Researcher: The target is the archaeal large ribosomal subunit protein eL31: MADDELQLERIYTIPLRKLYRVPRTRRAPVAMRIVEDFLVRHMKPERDGVAVRTAAEARKGKSEERALFIDPPVNEAIWARGIEKPPSRIRVRALKFEDGSVVVHLAE

The starting binder is a nanobody, numbered sequentially along its chain: QLQLVESGGGLVQAGGSMRLSCAASGTITLYFMGWHRQAPGKQRELVAKIRQLHAKYDDSVKGRFTISRDNTKNTVYLQMNSLKVEDTAVYYCAARDYTSKEWAYWGQGTQVTVSS

Backbone model:
């Protein structure tokens, strides 16, 4: 059985202060984009051995087969107080596997 | 402590199909989940494992078995098709933390018997 073991593990506290410049009705969706962009930049997820350069590229394909998979509790934490009140930062645990894919969980 | 309970085993004729279920007592999102089997007189062997939706299979079952998971129900499945007498075994659900190389949590097992 071919292995797909953990290659890299990182814990990040991702600041979301850029949201102060975003209209209130866009804040939670933009917060998710900031998290995605951060993780693409820092974890360098791959598809078929080729690094994904943008969050848009990371999202292509079936959601379960994406180069970057963000566990639903991360989104839930951002939306917890409604669209206008995402947290000022979010702490995540990012895991990169031998196939280059990255899985991201909410860190406590 | 994560607790695992298998169900769905039983008797099936060769060529038939069967689905096993493994219910977990807590969230499984941070684990490799796996199905192992032990045939009479043989060592326990890993049959399939899954992290999120990335599944790997032993060559003896590739193409016939499908592992899947439902995080909302904390449940893992093994769909077994085109069953052979050689697939007769006790099937165990197990969980392993992503950072560990050892399967730390085990169910009690469910018997699968394939008759000719």
């Amino acid at each position: 059985m071919a292995d797909d073991e953990l290659q890299l593990e990182r814990i990040y506290t991702i600041p979301l202060r850029k949201l102060y410049r975003v209209p209130r009705t866009r804040r939670a969706p933009v917060a998710m984009r900031i998290v995605e962009d951060f993780l693409v930049r820092h974890m360098k997820p791959e598809r078929d051995g080729v690094a994904v350069r943008t969050a848009a590229e990371a999202r292509k394909g079936k959601s379960e087969e994406r180069a970057l998979f963000i566990d639903p509790p991360v989104n839930e934490a951002i939306w917890a107080r409604g669209i206008e009140k995402p947290p000022s930062r979010i702490r995540v645990r990012a895991l990169k596997f031998e196939d280059g894919s990255v899985v991201v969980h909410l860190a406590e | 402590q994560l607790q695992l309970v298998e169900s769905g085993g039983g008797l099936v004729q060769a060529g038939g199909s069967m689905r096993l279920s493994c219910a977990a007592s807590g969230t499984i999102t941070l684990y490799f989940m796996g199905w192992h089997r032990q045939a009479p007189g043989k060592q326990r062997e890993l049959v399939a494992k899954i992290r999120q939706l990335h599944a790997k299979y032993d060559d003896s079952v590739k193409g016939r078995f499908t592992i899947s998971r439902d995080n909302t129900k904390n449940t893992v499945y093994l769909q077994m098709n085109s069953l052979k007498v050689e697939d007769t075994a006790v099937y165990y659900c197990a969980a392993r933390d992503y950072t560990s190389k050892e399967w730390a949590y085990w169910g009690q097992g469910t018997q699968v018997t394939v008759s000719s």

Modeller: All structures and binding effects discussed here are inferred by computation, not measured.

Researcher: What is K56M in the binder likely to do to binding?

Modeller: Likely nothing, so the starting design remains the parent sequence, the best so far. Lys56, in CDR2, rests against the target's Met1 and Asp4. Methionine keeps both contacts and adds the target's Ala2, suggesting that the positive charge contributes little here.

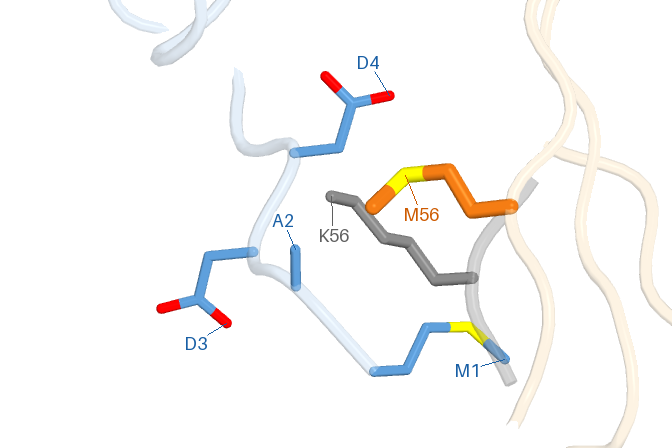
K56M beside target residues Met1 to Asp4, with the old side chain gray, the new one orange and the target's residues blue. Throughout, dashed lines are the polar contacts of just the one model drawn; the discussion ignores those that don't recur across predictions.

Researcher: Is my colleague right that the R51V mutant binds more poorly than the parent sequence, or is it otherwise?

Modeller: The prediction agrees with your colleague. Arg51, in CDR2, forms salt bridges with the target's Asp4 and Asp99, lies against its Phe97 and hydrogen-bonds to its Ser101. The mutant cannot be placed reliably, but a short, nonpolar valine could supply neither the charge nor the hydrogen bond. Arginine stays.

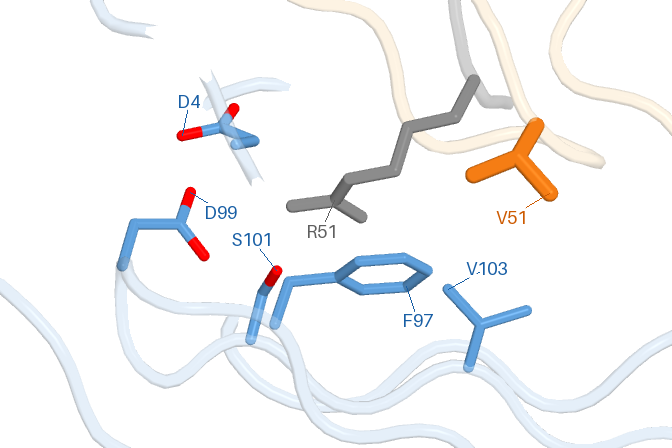
R51V with the target's Asp4, Phe97, Asp99 and Ser101.

Researcher: Is the K49V mutant a stronger binder than the parent sequence?

Modeller: No, it is predicted to be weaker, and lysine is kept. Lys49, in CDR2, touches the target's Met1 and pairs with its Asp3 and Glu5. No dependable pose emerges for valine, which presumably lacks the reach and charge that suit this acidic N-terminal stretch.

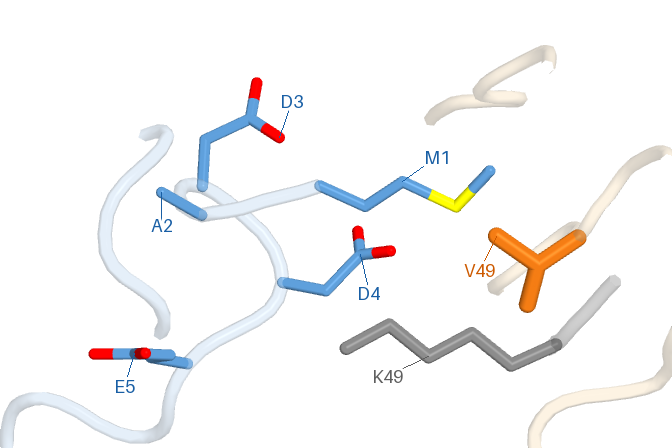
K49V with target residues Met1 to Glu5.

Researcher: Is Y98S better, worse or the same for binding the target?

Modeller: Worse, by prediction, so it is dropped. Tyr98, in CDR3, covers Leu95 and Phe97, two hydrophobic residues on a target strand. The mutant's placement is uncertain, but a small, polar serine would probably leave that patch poorly covered.

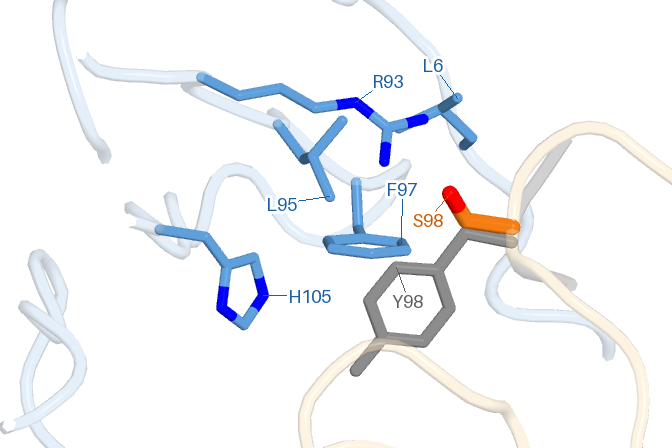
Y98S laid onto the parent's pose, with the target's Leu6, Leu95 and Phe97.

Researcher: Does K56Q raise, lower or preserve binding?

Modeller: It is expected to preserve it, and the parent sequence stands. Glutamine retains lysine's contacts with the target's Met1 and Asp4 and adds a hydrogen bond to the backbone of its Ala2. With three long side chains performing alike, the position looks tolerant, and an extra contact need not bring a gain.

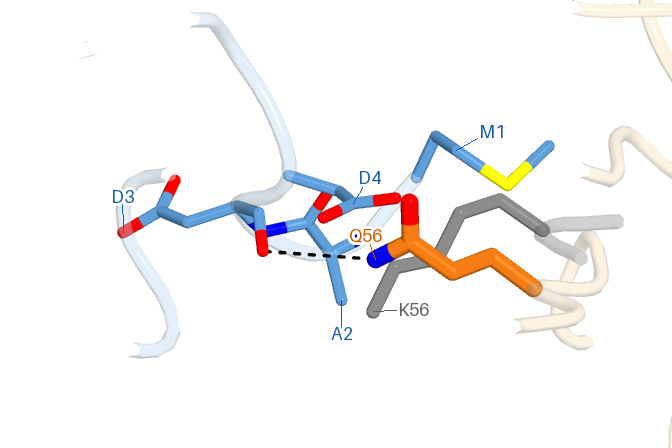
K56Q with the target's Met1, Ala2, Asp3 and Asp4.

Researcher: Does the F32A mutant hold on to the target more tightly?

Modeller: Seemingly not; its modelled grip loosens, so phenylalanine stays. Phe32, in CDR1, sits against the target's Phe97. Alanine yields no trustworthy pose, and the likely cost is the lost packing between two aromatic side chains.

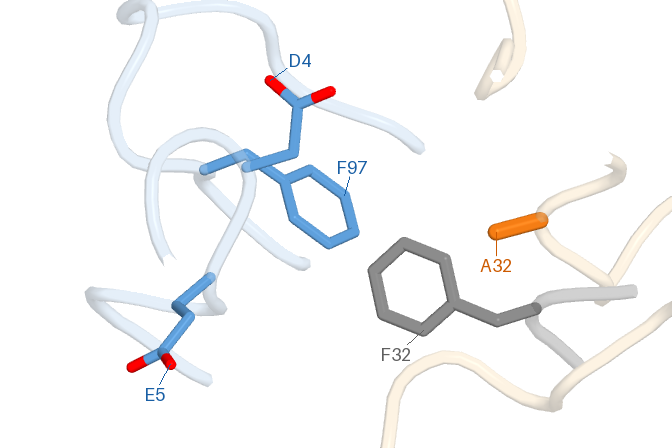
F32A with the target's Asp4, Glu5 and Phe97.

Researcher: What is R51K likely to do to binding?

Modeller: Likely diminish it, so it is not adopted. Lysine keeps the charge, yet the mutant has no well-defined placement. I infer that charge alone is insufficient: arginine's flat guanidinium group can engage the target's Asp4, Asp99 and Ser101 together, which is hard for a single amino group.

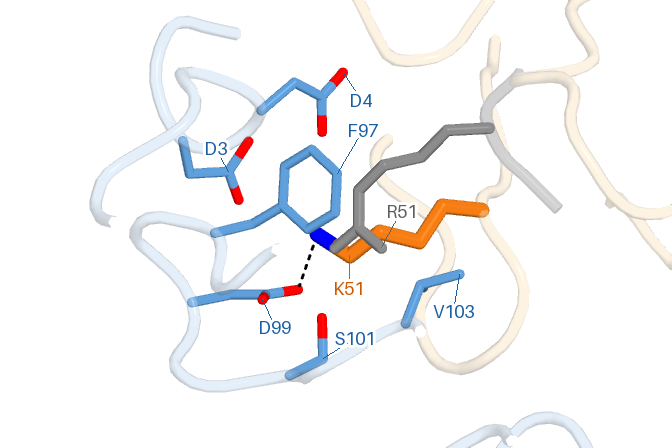
R51K with the target's Asp4, Phe97, Asp99 and Ser101.

Researcher: Does Y98L weaken binding, as my colleague thinks, or not?

Modeller: No, it is predicted to bind more strongly, and it becomes the parent sequence. Leucine keeps tyrosine's contacts with the target's Leu95 and Phe97, while the neighbouring binder residue Thr99 gains contacts with the target's Leu6 and Leu95. Taken with serine, this suggests that the patch needs a sizeable hydrophobic group, and that one more compact than tyrosine lets CDR3 settle closer.

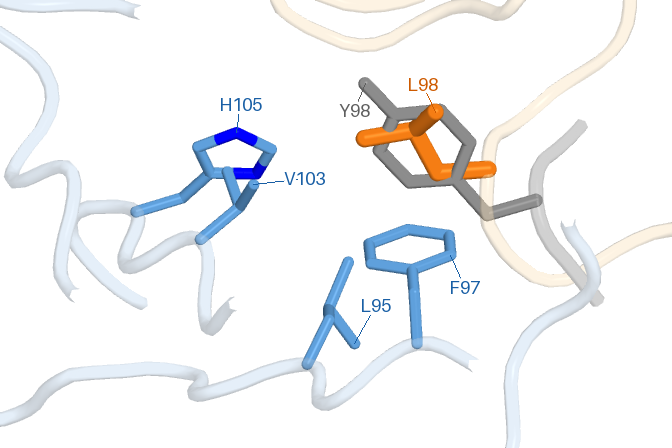
Y98L with the target's Leu95, Phe97, Val103 and His105.

Researcher: Is the R51Y mutant a stronger binder than this new parent sequence?

Modeller: No, it is computed to be far weaker, and is set aside. Its geometry is unresolved. A tyrosine ring could in principle meet the target's Phe97, but being neutral it cannot replace arginine's salt bridges to the target's Asp4 and Asp99.

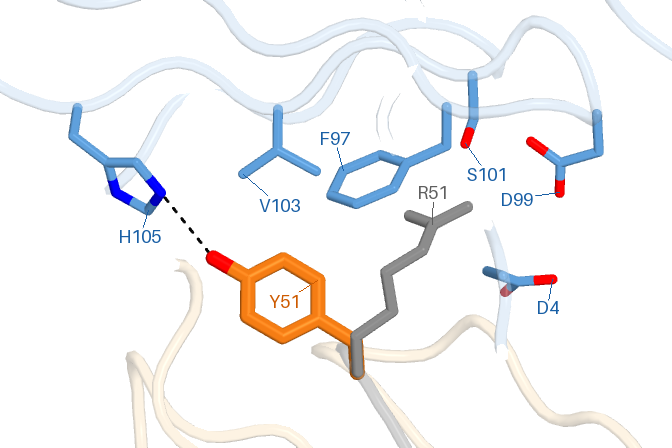
R51Y with the target's Asp4, Phe97, Asp99 and Ser101.

Researcher: Is T29V better, worse or the same as the parent sequence for binding?

Modeller: Worse in the model, so threonine remains. Thr29, in CDR1, hydrogen-bonds to Asp71 in a target loop, whereas valine only grazes that residue. The two side chains are nearly the same shape, with a methyl replacing the hydroxyl, so the lost hydrogen bond is the probable cause.

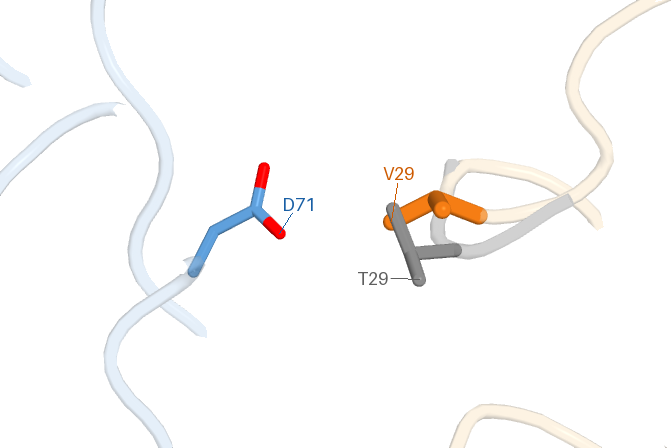
T29V with the target's Asp71.

Researcher: Tell me whether R51N raises, lowers or preserves binding.

Modeller: It lowers predicted binding sharply, and the parent sequence is unchanged. There is no reliable structure to inspect. Asparagine can form hydrogen bonds, but it is uncharged and probably too short to link the target's Asp4, Asp99 and Ser101 as arginine does.

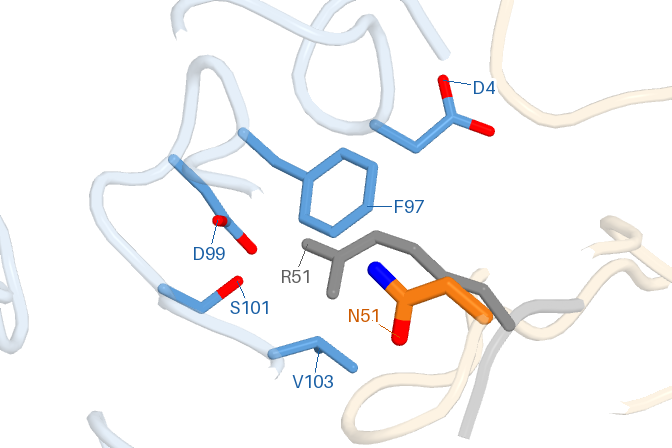
R51N with the target's Asp4, Phe97, Asp99 and Ser101.

Researcher: Does the Q52N mutant hold the target more tightly?

Modeller: Seemingly not; its computed hold slackens, and it is not kept. Gln52, in CDR2, lies against the target's Glu64, Phe69 and Val103. Asparagine, one methylene shorter, loses the first and only brushes the other two. Since the amide is retained, packing against those hydrophobic strand residues appears to be what matters.

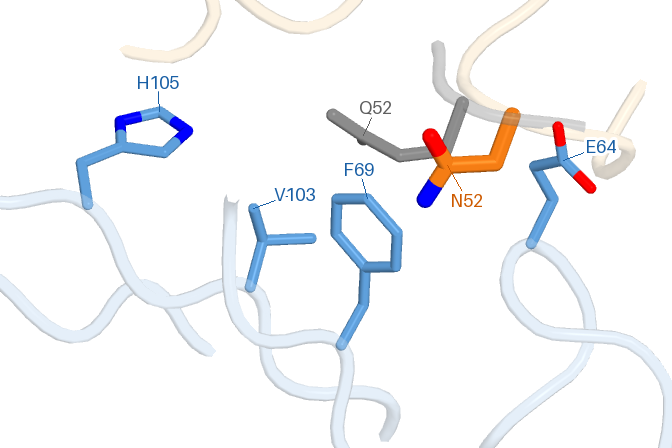
Q52N with the target's Glu64, Phe69 and Val103.

Researcher: What is R96Q likely to do to binding?

Modeller: Likely diminish it greatly, so arginine stays. Arg96, in CDR3, makes a salt bridge with the target's Glu5. The mutant cannot be positioned with confidence, but neutral glutamine would give up that charge pairing, which may help secure the target's N-terminal segment.

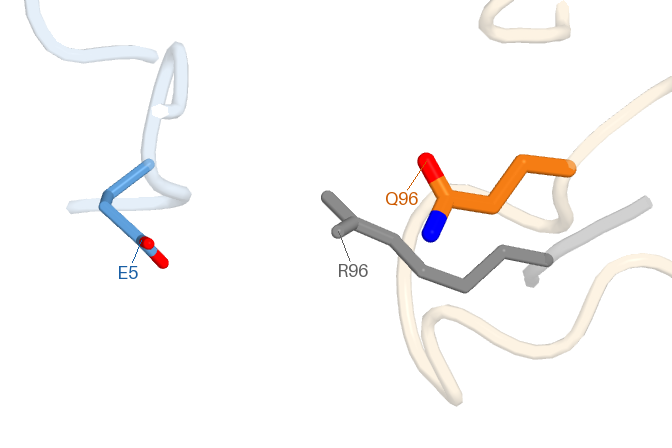
R96Q with the target's Glu5.

Researcher: Is my colleague right or mistaken in expecting Q52P to bind more poorly than the parent sequence?

Modeller: Mistaken, according to the prediction: it binds more strongly, and Q52P joins Y98L in the parent sequence. Proline gives up glutamine's contact with the target's Glu64 but keeps its Phe69 and Val103. The binder's Thr29 now also meets that Phe69, and the binder's Leu53 gains the target's Arg66 and Leu68. Proline's nonpolar ring plausibly supplies the packing asparagine lacks, while its restricted backbone may hold CDR2 in a favorable shape.

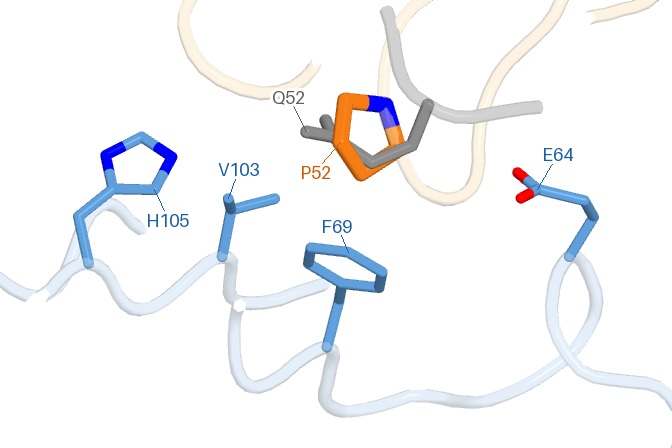
Q52P with the target's Glu64, Phe69 and Val103.

Researcher: Is the F32L mutant a stronger binder than the updated parent sequence?

Modeller: No, it is predicted to be much weaker, and Phe32 is retained. In this parent the ring contacts the target's Asp4 as well as its Phe97. Leucine, like alanine, gives no convincing pose. Being hydrophobic is apparently not enough here, and the ring's size or flat face may be needed.

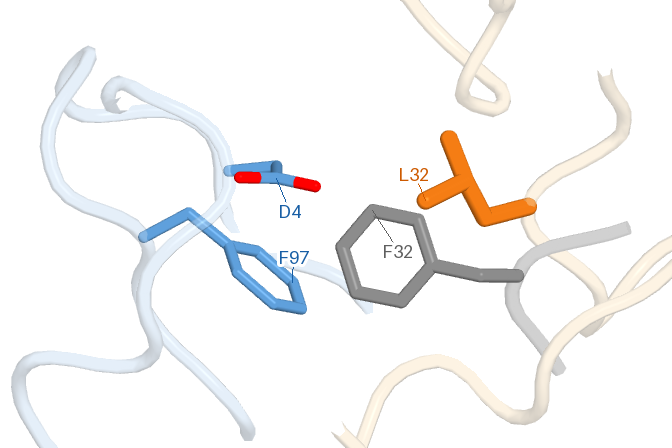
F32L with the target's Asp4 and Phe97.

Researcher: On the current parent sequence, is K49V better, worse or the same for binding?

Modeller: Far worse, as modelled, so lysine stays. Lys49 now only rests against the target's Met1, without its earlier salt bridges, and the mutant again has no settled pose. That contact alone does not explain so large a loss, though longer-range attraction to the acidic N-terminal segment might contribute.

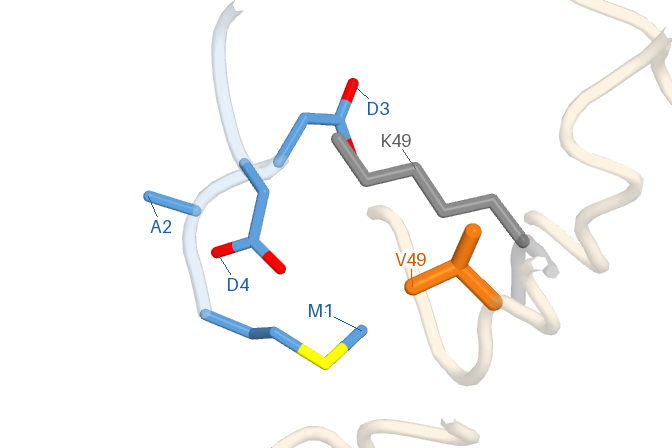
K49V with the target's Met1, Ala2, Asp3 and Asp4.

Researcher: Does T29N raise, lower or preserve binding?

Modeller: It lowers computed binding greatly and is discarded. Thr29 touches the target's Phe69, hydrogen-bonds to its Asp71 and makes a backbone hydrogen bond with its His105. Asparagine leaves the first and scarcely reaches the other two. The binder's Pro52 also loses the target's Val103, and the binder's Leu53 loses the target's Leu68 and Ser101. New contacts do appear, from binder His54 to target Glu64 and a salt bridge from binder Lys56 to target Asp99, but they do not compensate. Together with valine, this suggests that the site needs threonine's particular hydroxyl placement.

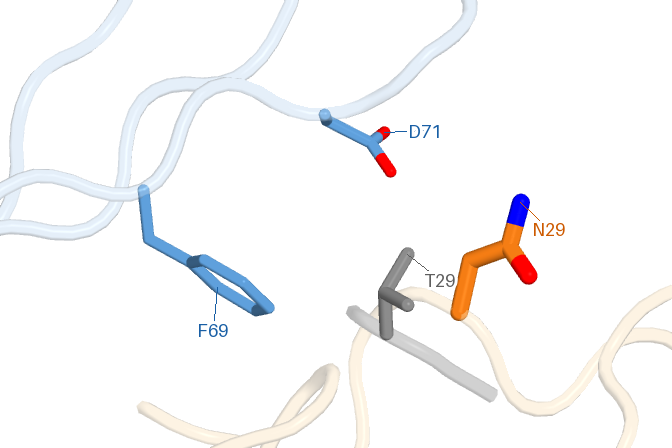
T29N with the target's Phe69 and Asp71.

Researcher: Does the H54R mutant hold on to the target more tightly?

Modeller: Seemingly yes; its predicted grip tightens, and H54R enters the parent sequence. His54, in CDR2, lies against the target's Asp4 and hydrogen-bonds to that residue and the target's Asp99. Arginine instead forms a salt bridge with Asp99 and hydrogen-bonds to the backbone of the target's Glu64 and Arg66. Nearby, binder Lys56 gains contact with target Asp4, while binder Leu53 loses target Ser101. Arginine's length and charge probably help by linking two target loops.

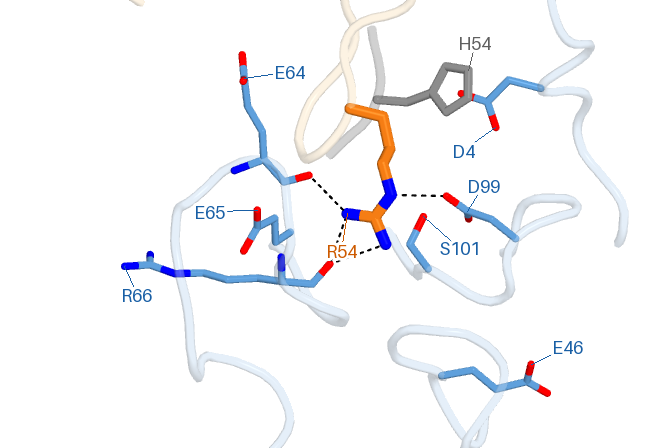
H54R with the target's Asp4, Glu64, Arg66 and Asp99.

Researcher: With that substitution in place, what is R96Q likely to do to binding?

Modeller: Likely diminish it severely, as before, so Arg96 is kept. It still pairs with the target's Glu5, and the glutamine mutant again lacks a credible pose. The added arginine at binder position 54 does not make up for it, suggesting that where a charge sits matters more than the total.

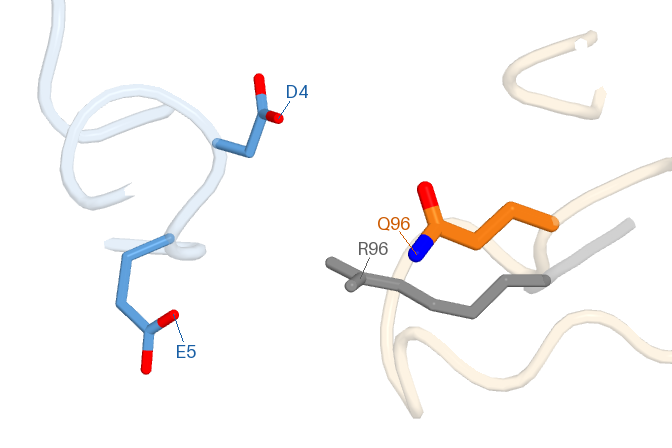
R96Q with the target's Asp4 and Glu5.

Researcher: Which design is best overall?

Modeller: The one carrying Q52P/H54R/Y98L. It is predicted to bind far better than the start, and its interface is modelled with confidence. Its sequence is: QLQLVESGGGLVQAGGSMRLSCAASGTITLYFMGWHRQAPGKQRELVAKIRPLRAKYDDSVKGRFTISRDNTKNTVYLQMNSLKVEDTAVYYCAARDLTSKEWAYWGQGTQVTVSS

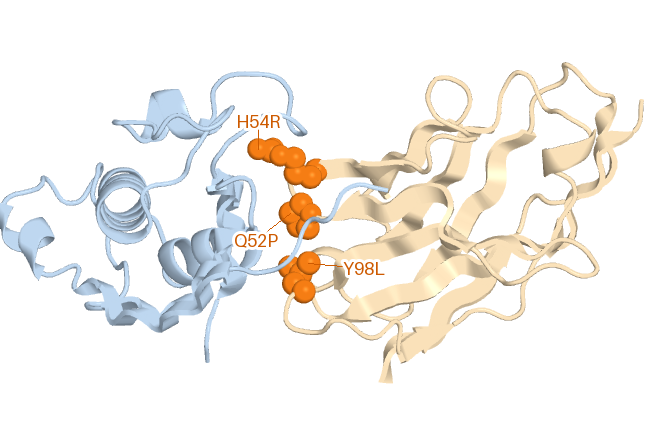
The whole final complex, with the target pale blue, the binder pale orange and the Q52P/H54R/Y98L side chains as orange spheres.

Researcher: What does this target want from a binder?

Modeller: The predictions favor long, positive side chains facing its acidic loops. On the binder, that means Arg51 for the target's Asp4 and Asp99, Arg96 for its Glu5, Arg54 for its Asp99 and the backbone of its Glu64 and Arg66, and Lys49 beside its N terminus.

They also favor closely fitted hydrophobic groups on the target's strands: the binder's Phe32 against target Phe97, Leu98 against target Leu95 and Phe97, and Pro52 against target Phe69 and Val103. The binder's Thr29 supplies a hydroxyl for target Asp71, while binder position 56 accepts lysine, methionine or glutamine about equally.

In the binder, they argue against replacing Arg51, even with lysine, removing the charged side chains at 49 or 96, or shrinking Phe32. Serine at 98, asparagine at 52, and valine or asparagine at 29 are also disfavored. Several of these look conservative, but a similar charge, shape or polarity is not enough to preserve predicted binding at these sites.